Designing a Helical Minibinder Against a Mixed Greasy and Basic Surface

The target is an antitoxin SocA-like Panacea domain-containing protein from Bacillota, and the chain used here may be only one domain of it. The site poses a problem of mixed chemistry. The target offers apolar and aromatic side chains (F115, M119, A137, A138, V141, M148), and set among them are basic ones (K118, K140, R145) and polar ones (N44, S122, S135, Q144, N149). A binder must therefore cover grease and answer positive charge over the same small area. The binder is a 69-residue minibinder whose first loop and first two helices face this surface.

Target sequence: MENTMSVAMALDSMFYEKNGKHMDEMRMHKLMYFTQRESLMYNNEPLFDATFYGWKYGPVLKEVRSEFKKKFGFEDSLNLQSQVSEDTKGLLRRVFDRYGSLSPWKLSALSHEEFSWKMARSGLDYEDNGNVALSLAAMKVDAQRELMNRK

Starting binder sequence: SKYNLDDFTDEQIKKVAKLGTTLSKENKFGISELQIYQRAIEVVGKNPDMDLEELYKKLEKVLEEDADN

The predicted pose of the binder on its target:
């Protein structure tokens, strides 16, 4: 199991290498969600131990949010990308190739299709902020849905 | 609910996903995706040894009753 922020730093490094700038917070939250789902799809295990929350614009990791509040957060991402295993780098490359060039609004819209997010939003209006944790089992349902859809 | 998705085996989760996806795509009862998945969880949880074809038939009957009420 990988360290959550090591995964985030590796994703930011890939984004920086392609775009010459660090990733925005909105993309990071969604790519981290799709990264966890990718691990559930192919390894039937979480890649990292963290809880997503069903916020208005999609799943959010509070640890990632805290890192974006730091003055120098993510500045060393290029130097830290070796902190994840080779298998993890391969998984991250798949996620980045599929989602890494999408806009923040498109990623948010894709995340709204997820059963795990919808379940966490149950009983809320669209504009409600919400703060209900996504169920890991519901994310596993989403993982199985995505496998079926990719066929 | 008596059946918590967090307590399901990986096999049960796969059945819920297959049933929920299939019946949501068919949409023949006009029932929300969330309600379809909730009923799929109940049917799978209540019938742990039932195969997918029989689960589908049982879930279909439950959804038809929901739509009639």
């Amino acid at each position: 199991m990988e360290n959550t922020m090591s995964v985030a730093m590796a994703l930011d490094s890939m984004f920086y290498e392609k775009n010459g700038k660090h990733m925005d917070e909105m993309r990071m939250h969604k790519l981290m969600y799709f990264t966890q789902r990718e691990s559930l799809m192919y390894n039937n295990e979480p890649l990292f131990d963290a809880t997503f929350y069903g916020w208005k614009y999609g799943p959010v990791l509070k640890e990632v949010r805290s890192e974006f509040k730091k003055k120098f957060g993510f500045e060393d991402s290029l130097n830290l990308q070796s902190q994840v295993s080779e298998d993890t780098k391969g998984l991250l490359r798949r996620v980045f190739d599929r989602y890494g060039s999408l806009s923040p609004w498109k990623l948010s819209a894709l995340s709204h299709e997820e059963f795990s997010w919808k379940m966490a939003r149950s009983g809320l209006d669209y504009e409600d902020n919400g703060n209900v944790a996504l169920s890991l089992a519901a994310m596993k349902v989403d993982a199985q849905r995505e496998l079926m859809n990719r066929k | 609910s008596k059946y918590n998705l967090d307590d399901f085996t990986d096999e049960q989760i796969k059945k819920v996903a297959k049933l929920g996806t299939t019946l949501s795509k068919e949409n023949k009862f006009g029932i929300s995706e969330l309600q379809i998945y909730q009923r799929a969880i109940e049917v799978v949880g209540k019938n742990p040894d039932m195969d997918l074809e029989e689960l589908y038939k049982k879930l279909e009957k439950v959804l038809e009753e929901d739509a009639d009420n």

The structures described here are models, and whether each mutation helped or hurt binding was likewise computed, never tested at the bench. Each trial below altered the best design so far, called the reference.

1. The first trial made the mutation I13E. In the reference, binder I13 lay in helix 1 and packed against target A137, K140 and V141. Of the two, the reference and the I13E variant, the better predicted binder of the target was the reference, by a wide margin, so it was kept. The model gave no reliable placement for E13. A likely reason is that a charged side chain is poorly suited to the apolar surface of A137 and V141, even with K140 nearby.

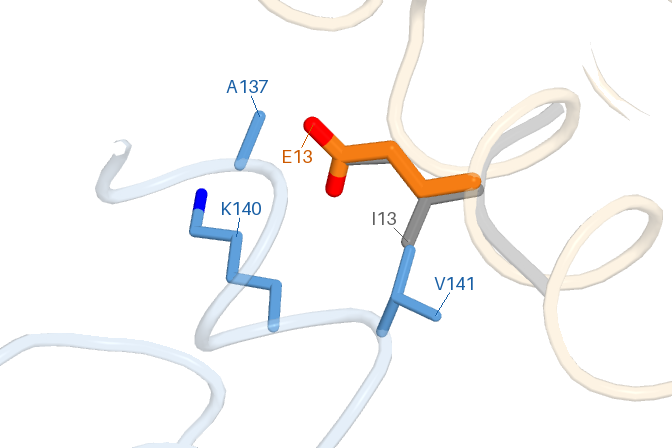
Close-up of I13E, with the old side chain in gray, the new one in orange and target residues A137, K140 and V141 in blue. The close-ups each come from a single predicted structure, whose polar contacts are dashed; the discussion ignores those that don't recur across predictions.

2. The second trial combined A17W + E33Y. Binder A17, in helix 1, packed against target V141 and Q144, while binder E33, in helix 2, formed salt bridges with target K118 and R145. The way the prediction has it, A17W + E33Y was a large loss for binding, and the reference stood. Neither new side chain was placed with confidence. Tryptophan is far bulkier than alanine, and tyrosine lacks glutamate's negative charge; either change could have contributed, and the trial does not separate them.

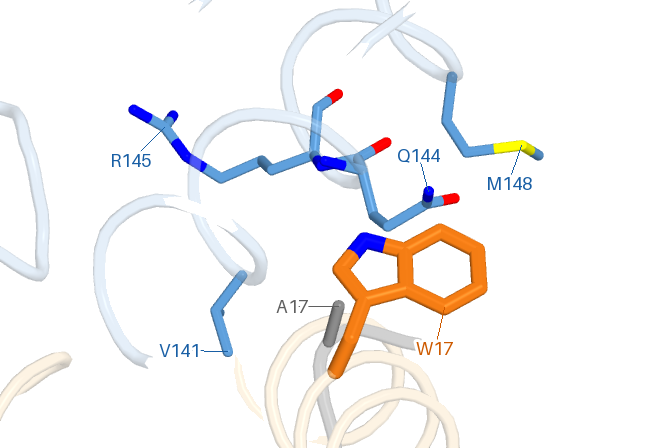
Close-up of A17W beside target residues V141, Q144, R145 and M148.

3. The third trial combined A17Y + L34F + Y37K. Besides A17, it altered two residues of helix 2: binder L34, which packed against target F115, and binder Y37, which packed against target F115 and V141. The variant would probably bind much less strongly, according to the prediction, and the reference was retained. None of the three new side chains had a dependable modelled position. One plausible factor is that Y37K replaced an aromatic ring with a charged chain opposite apolar residues, but the three effects cannot be told apart.

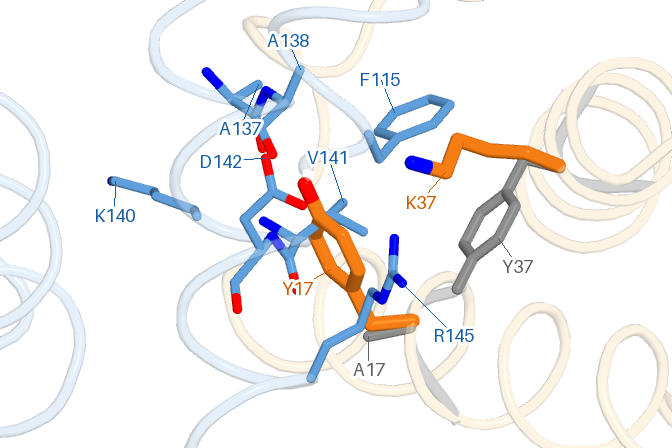
Close-up of A17Y and Y37K, the variant laid onto the earlier design's pose, with target residues F115, V141 and R145 among those drawn.

4. The fourth trial combined S24F + E26T + Y37L. Binder S24 and E26, both in helix 1, had no steady contact with the target, whereas Y37 packed against target F115 and V141. Following these mutations, the target was predicted to be bound far worse than by the reference, which was carried on unchanged. L37 still packed against F115 but no longer against V141, and positions 24 and 26 remained without steady contacts. The smaller, non-aromatic leucine may have covered less of the surface, though this lost contact alone hardly accounts for so large a drop.

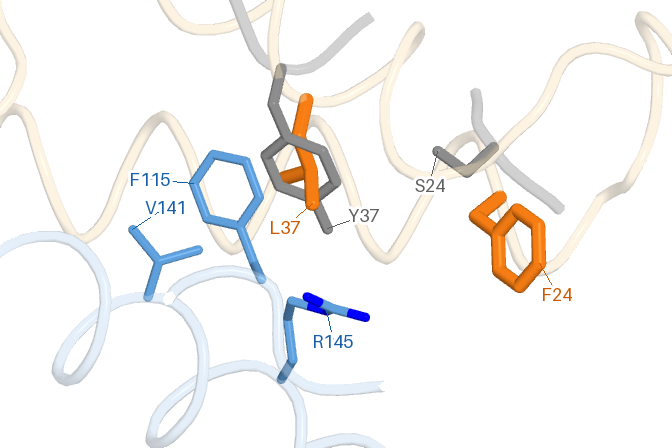
Close-up of Y37L and S24F, with target residues F115, V141 and R145.

5. The fifth trial combined D10S + A17L + Y37Q. Binder D10, in helix 1, made a hydrogen bond to target N44 and a salt bridge with target K140; A17 and Y37 had the apolar contacts already described. The annotation for this variant would read: predicted to bind the target much worse. The reference was kept. No new side chain was confidently placed. Serine cannot replace aspartate's charge opposite K140, which may be part of the cause, but the other two mutations are equally open to blame.

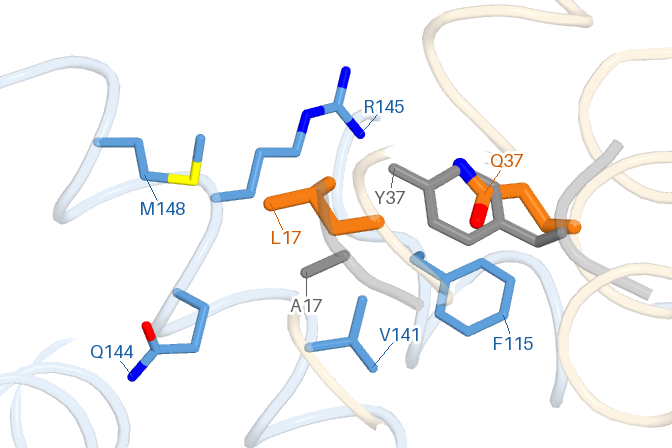
Close-up of A17L and Y37Q, with target residues F115, V141, Q144, R145 and M148.

6. The sixth trial combined V16I + K18R. Both residues lay in helix 1 and had only marginal contacts, binder V16 with target V141 and binder K18 with target M148. Of the reference and this variant, the better predicted binder was again the reference, by a large margin, and it remained in place. I16 stayed marginal, R18 now packed against M148, and binder L5 lost its packing on V141. The extra bulk of isoleucine may have disturbed the neighbouring fit, but the contacts explain the size of the loss only weakly.

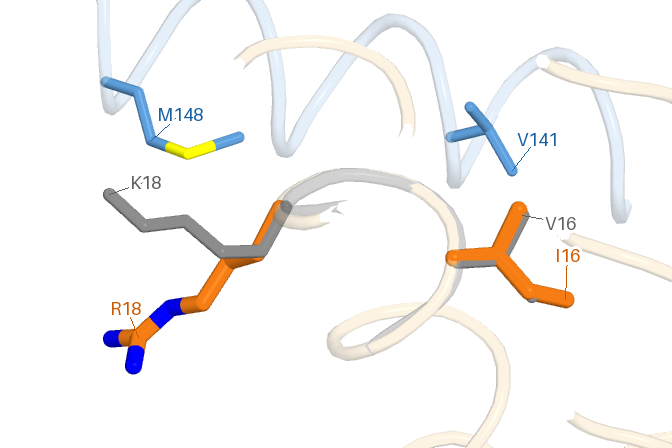
Close-up of K18R and V16I, with target residues V141 and M148.

7. The seventh trial combined D6E + K18R + K25R. Binder D6, in the first loop, made a hydrogen bond to target S135; binder K18 and K25, in helix 1, had slight contacts with target M148 and N149 respectively. On the prediction, this set was close to a non-event for binding, and the reference was not replaced. E6 kept the hydrogen bond to S135, R18 packed against M148, R25 gained a hydrogen bond to N149, and binder L34 also reached target M119. All three mutations preserved charge, which may be why so little changed. Since K18R was tolerated here, V16I becomes the likelier culprit in the previous trial.

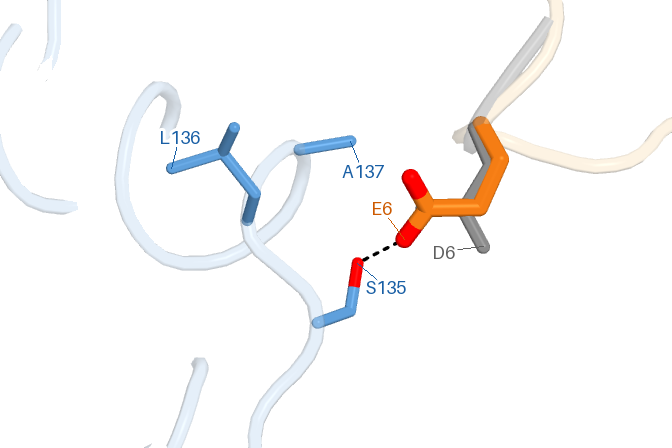
Close-up of D6E, with target residues S135, L136 and A137.

8. The eighth trial returned to helix 1 with I13A alone. Binder I13 packed against target A137, K140 and V141. The I13A variant would probably bind far less strongly, by the model's estimate, and the reference survived. A13 kept K140 and V141 but lost A137. Around it, binder F8 took up packing on A137 and a backbone hydrogen bond to K140, and D10 packed on N44, while L5 lost A138 and V141 and D6 lost its bond to S135. Alanine is probably too small to fill the space that isoleucine occupied.

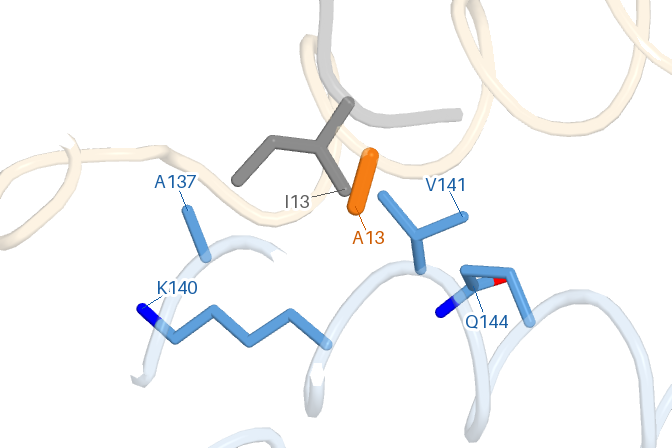
Close-up of I13A, with target residues A137, K140, V141 and Q144.

9. The ninth trial combined D6Q + E33K. Binder D6 was hydrogen-bonded to target S135, and binder E33 was in salt bridges with target K118 and R145. Following this pair, the target was predicted to be bound much worse than by the reference, which stayed. Q6 only grazed A137, and K33 paired instead with target E113. Binder V16, L34 and I41 gained apolar contacts, but D10 lost its salt bridge with K140 and I13 its packing on A137. Placing a positive charge near K118 and R145 probably introduced repulsion, although D6Q may have contributed.

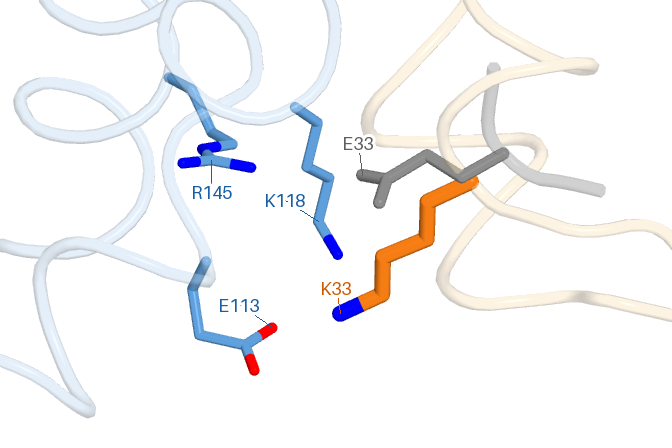
Close-up of E33K, with target residues E113, K118 and R145.

10. The tenth trial made the single mutation K18M. Binder K18 had only a slight contact with target M148. As an annotation: K18M was predicted to make the binder bind the target better, and the variant became the new reference. M18 packed against M148, and binder K25 gained a hydrogen bond to target N149. An uncharged, flexible side chain is a natural partner for another methionine, which is the probable source of the gain.

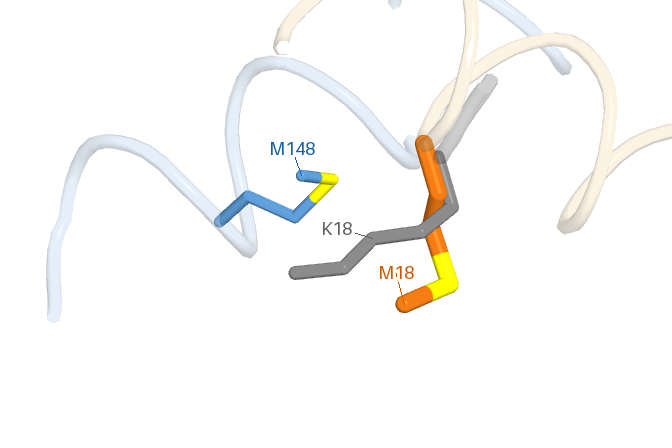
Close-up of K18M, with target residue M148.

11. The eleventh trial made L34Q, again alone. Binder L34 packed against target F115. Of the two designs, the better predicted binder was the reference, by a plain margin, so it was retained. Q34 made only a slight contact with target S122, while binder L5 moved onto F115. Glutamine's polar side chain is probably a poor substitute for leucine beside an aromatic ring.

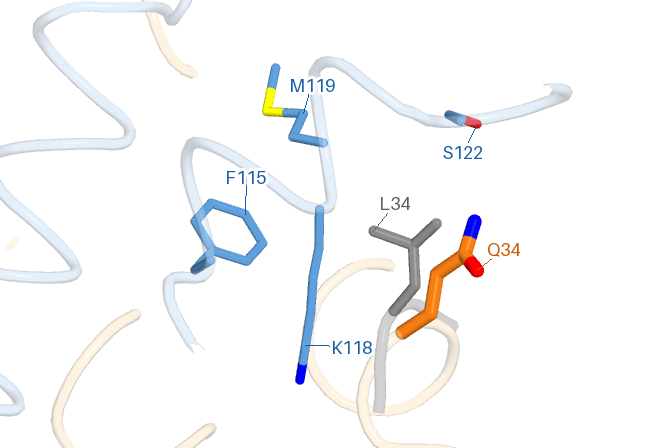
Close-up of L34Q, with target residues F115, K118, M119 and S122.

12. The twelfth trial combined Y37F + Q38M in helix 2. Binder Y37 packed against target F115 and V141, and its neighbour Q38 had a marginal contact with target S122. Seen through the prediction, the pair was a gain for binding, and it was carried forward as the new reference. F37 kept both of its partners, and M38 packed against F115 and M119. Binder V16 now packed on V141, L34 on K118 and I41 on F115. The added apolar surface probably helped, but the two mutations were not tested apart.

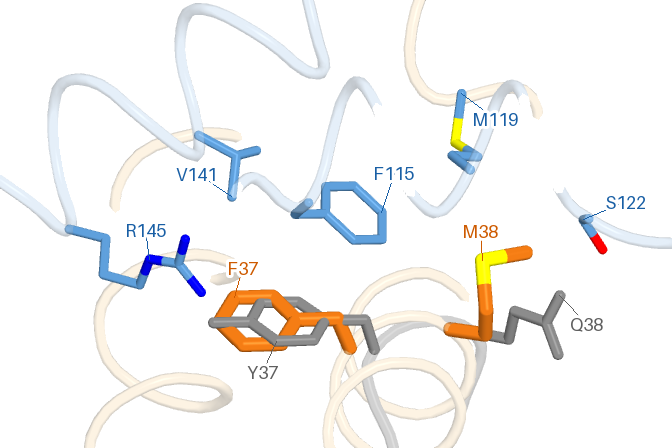
Close-up of Y37F and Q38M, with target residues F115, M119, S122, V141 and R145.

13. The thirteenth trial combined I13L + M18E + L34K. In the reference, binder I13 packed on target A137, K140 and V141, M18 on M148, and L34 on F115 and K118. The variant would probably bind far less strongly, as computed, and the reference was unchanged. L13 and E18 kept their partners, but K34 had no steady contact. Binder L5 exchanged V141 for M119, and M38 lost M119. Lysine at 34 would place one positive charge near another, K118, a plausible though unisolated cause.

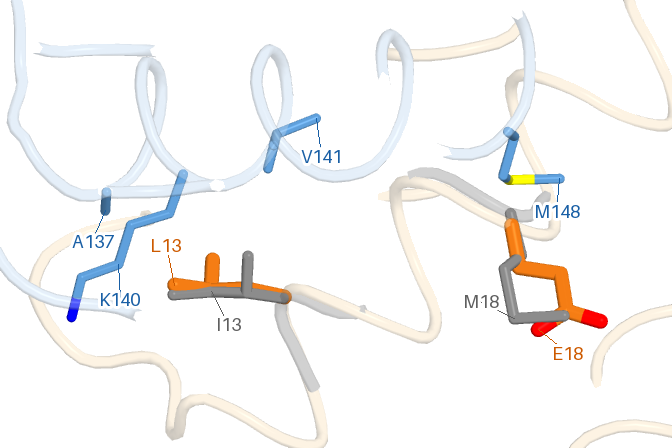
Close-up of I13L and M18E, with target residues A137, K140, V141 and M148.

14. The fourteenth trial made L34E alone. Binder L34 packed against target F115 and K118. Following L34E, the target was predicted to be bound far worse than by the reference, which was kept. E34 had no steady contact, even with K118 close by; binder F37 gained packing on R145, while M38 lost M119. The probable lesson is that the apolar contact with F115 mattered more here than a chance to pair with lysine.

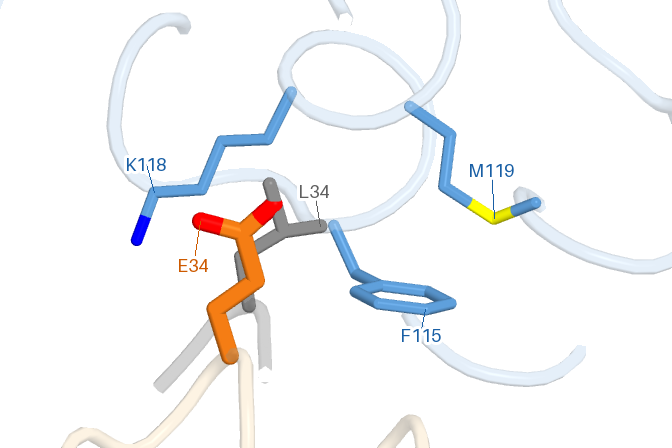
Close-up of L34E, with target residues F115, K118 and M119.

15. The fifteenth trial combined L5V + E33S + N47Y. Binder L5, in the first loop, packed against target A137, A138 and V141; E33 held salt bridges with K118 and R145; and N47, in a loop, had no steady contact. The annotation here: predicted to bind the target better, and so adopted as the reference. V5 packed on M119 and A137, S33 made a hydrogen bond to K118, and Y47 still touched nothing steadily. The contacts do not explain the gain, since salt bridges were given up, and no single mutation can be credited.

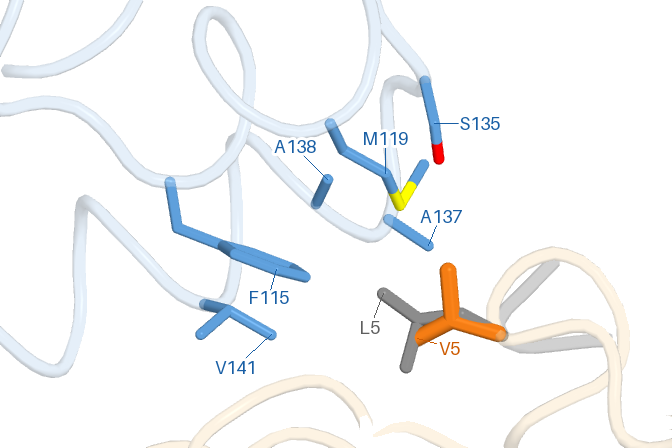
Close-up of L5V, with target residues F115, M119, S135, A137, A138 and V141.

16. The sixteenth trial combined D10N + K25M. Binder D10 was hydrogen-bonded to target N44 and in a salt bridge with K140, and binder K25 was hydrogen-bonded to N149. Of the two, the better predicted binder was the reference, by a plain margin, and it stood. N10 had only slight contacts with N44 and K140, and M25 had none that were steady. Asparagine is close to aspartate in size but carries no charge, so the lost pairing with K140 probably weighed, along with the lost bond to N149.

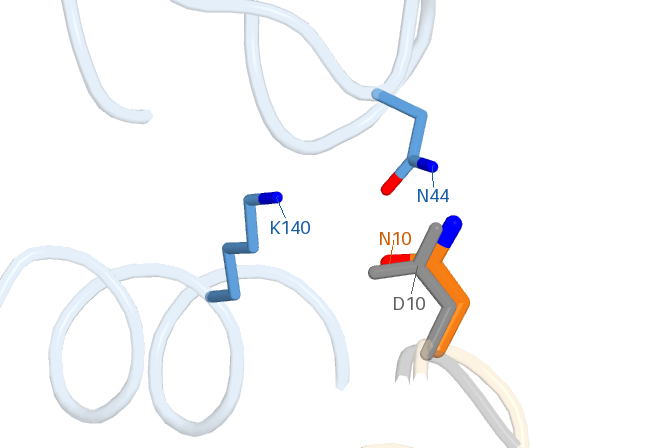
Close-up of D10N, with target residues N44 and K140.

The best design overall was therefore the one from the fifteenth trial, carrying L5V + K18M + E33S + Y37F + Q38M + N47Y relative to the start. It was predicted to bind far better than the starting design, with a confidently modelled interface.

Final binder sequence: SKYNVDDFTDEQIKKVAMLGTTLSKENKFGISSLQIFMRAIEVVGKYPDMDLEELYKKLEKVLEEDADN

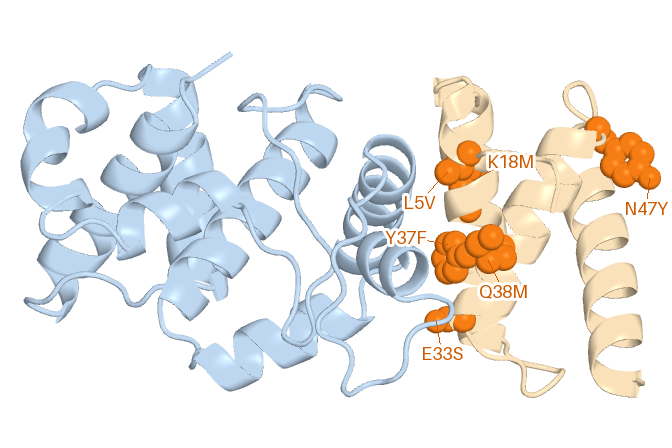
The whole final complex, with the target in pale blue, the binder in pale orange and the side chains that differ from the start as orange spheres.

What this target wants, so far as the predictions favor anything, is an apolar core with a few well-placed polar contacts. Binder position 13 needs a bulky apolar side chain against target A137, K140 and V141: alanine and glutamate each failed alone, and leucine was tried only in company. Position 34 calls for leucine beside F115, since glutamine and glutamate each lost alone. Position 37 appears to want an aromatic ring over F115 and V141; leucine, lysine and glutamine appeared only in losing combinations, and phenylalanine in a winning pair with methionine at 38. Methionine at 18, facing M148, has the clearest support, having gained alone.

Among the polar positions, aspartate at 10 suits N44 and K140, and both uncharged replacements came in losing sets. An acidic residue at 6 can hold S135. At 33, a positive charge near K118 and R145 is best avoided, while serine was acceptable within a winning set. Position 17 is safest left as alanine, because every larger residue tried there arrived in a losing combination, though never alone. The benefits of valine at 5 and tyrosine at 47 remain unresolved. The general caution is to avoid putting charge into the apolar core, even where a basic residue of the target seems near enough to pair with it.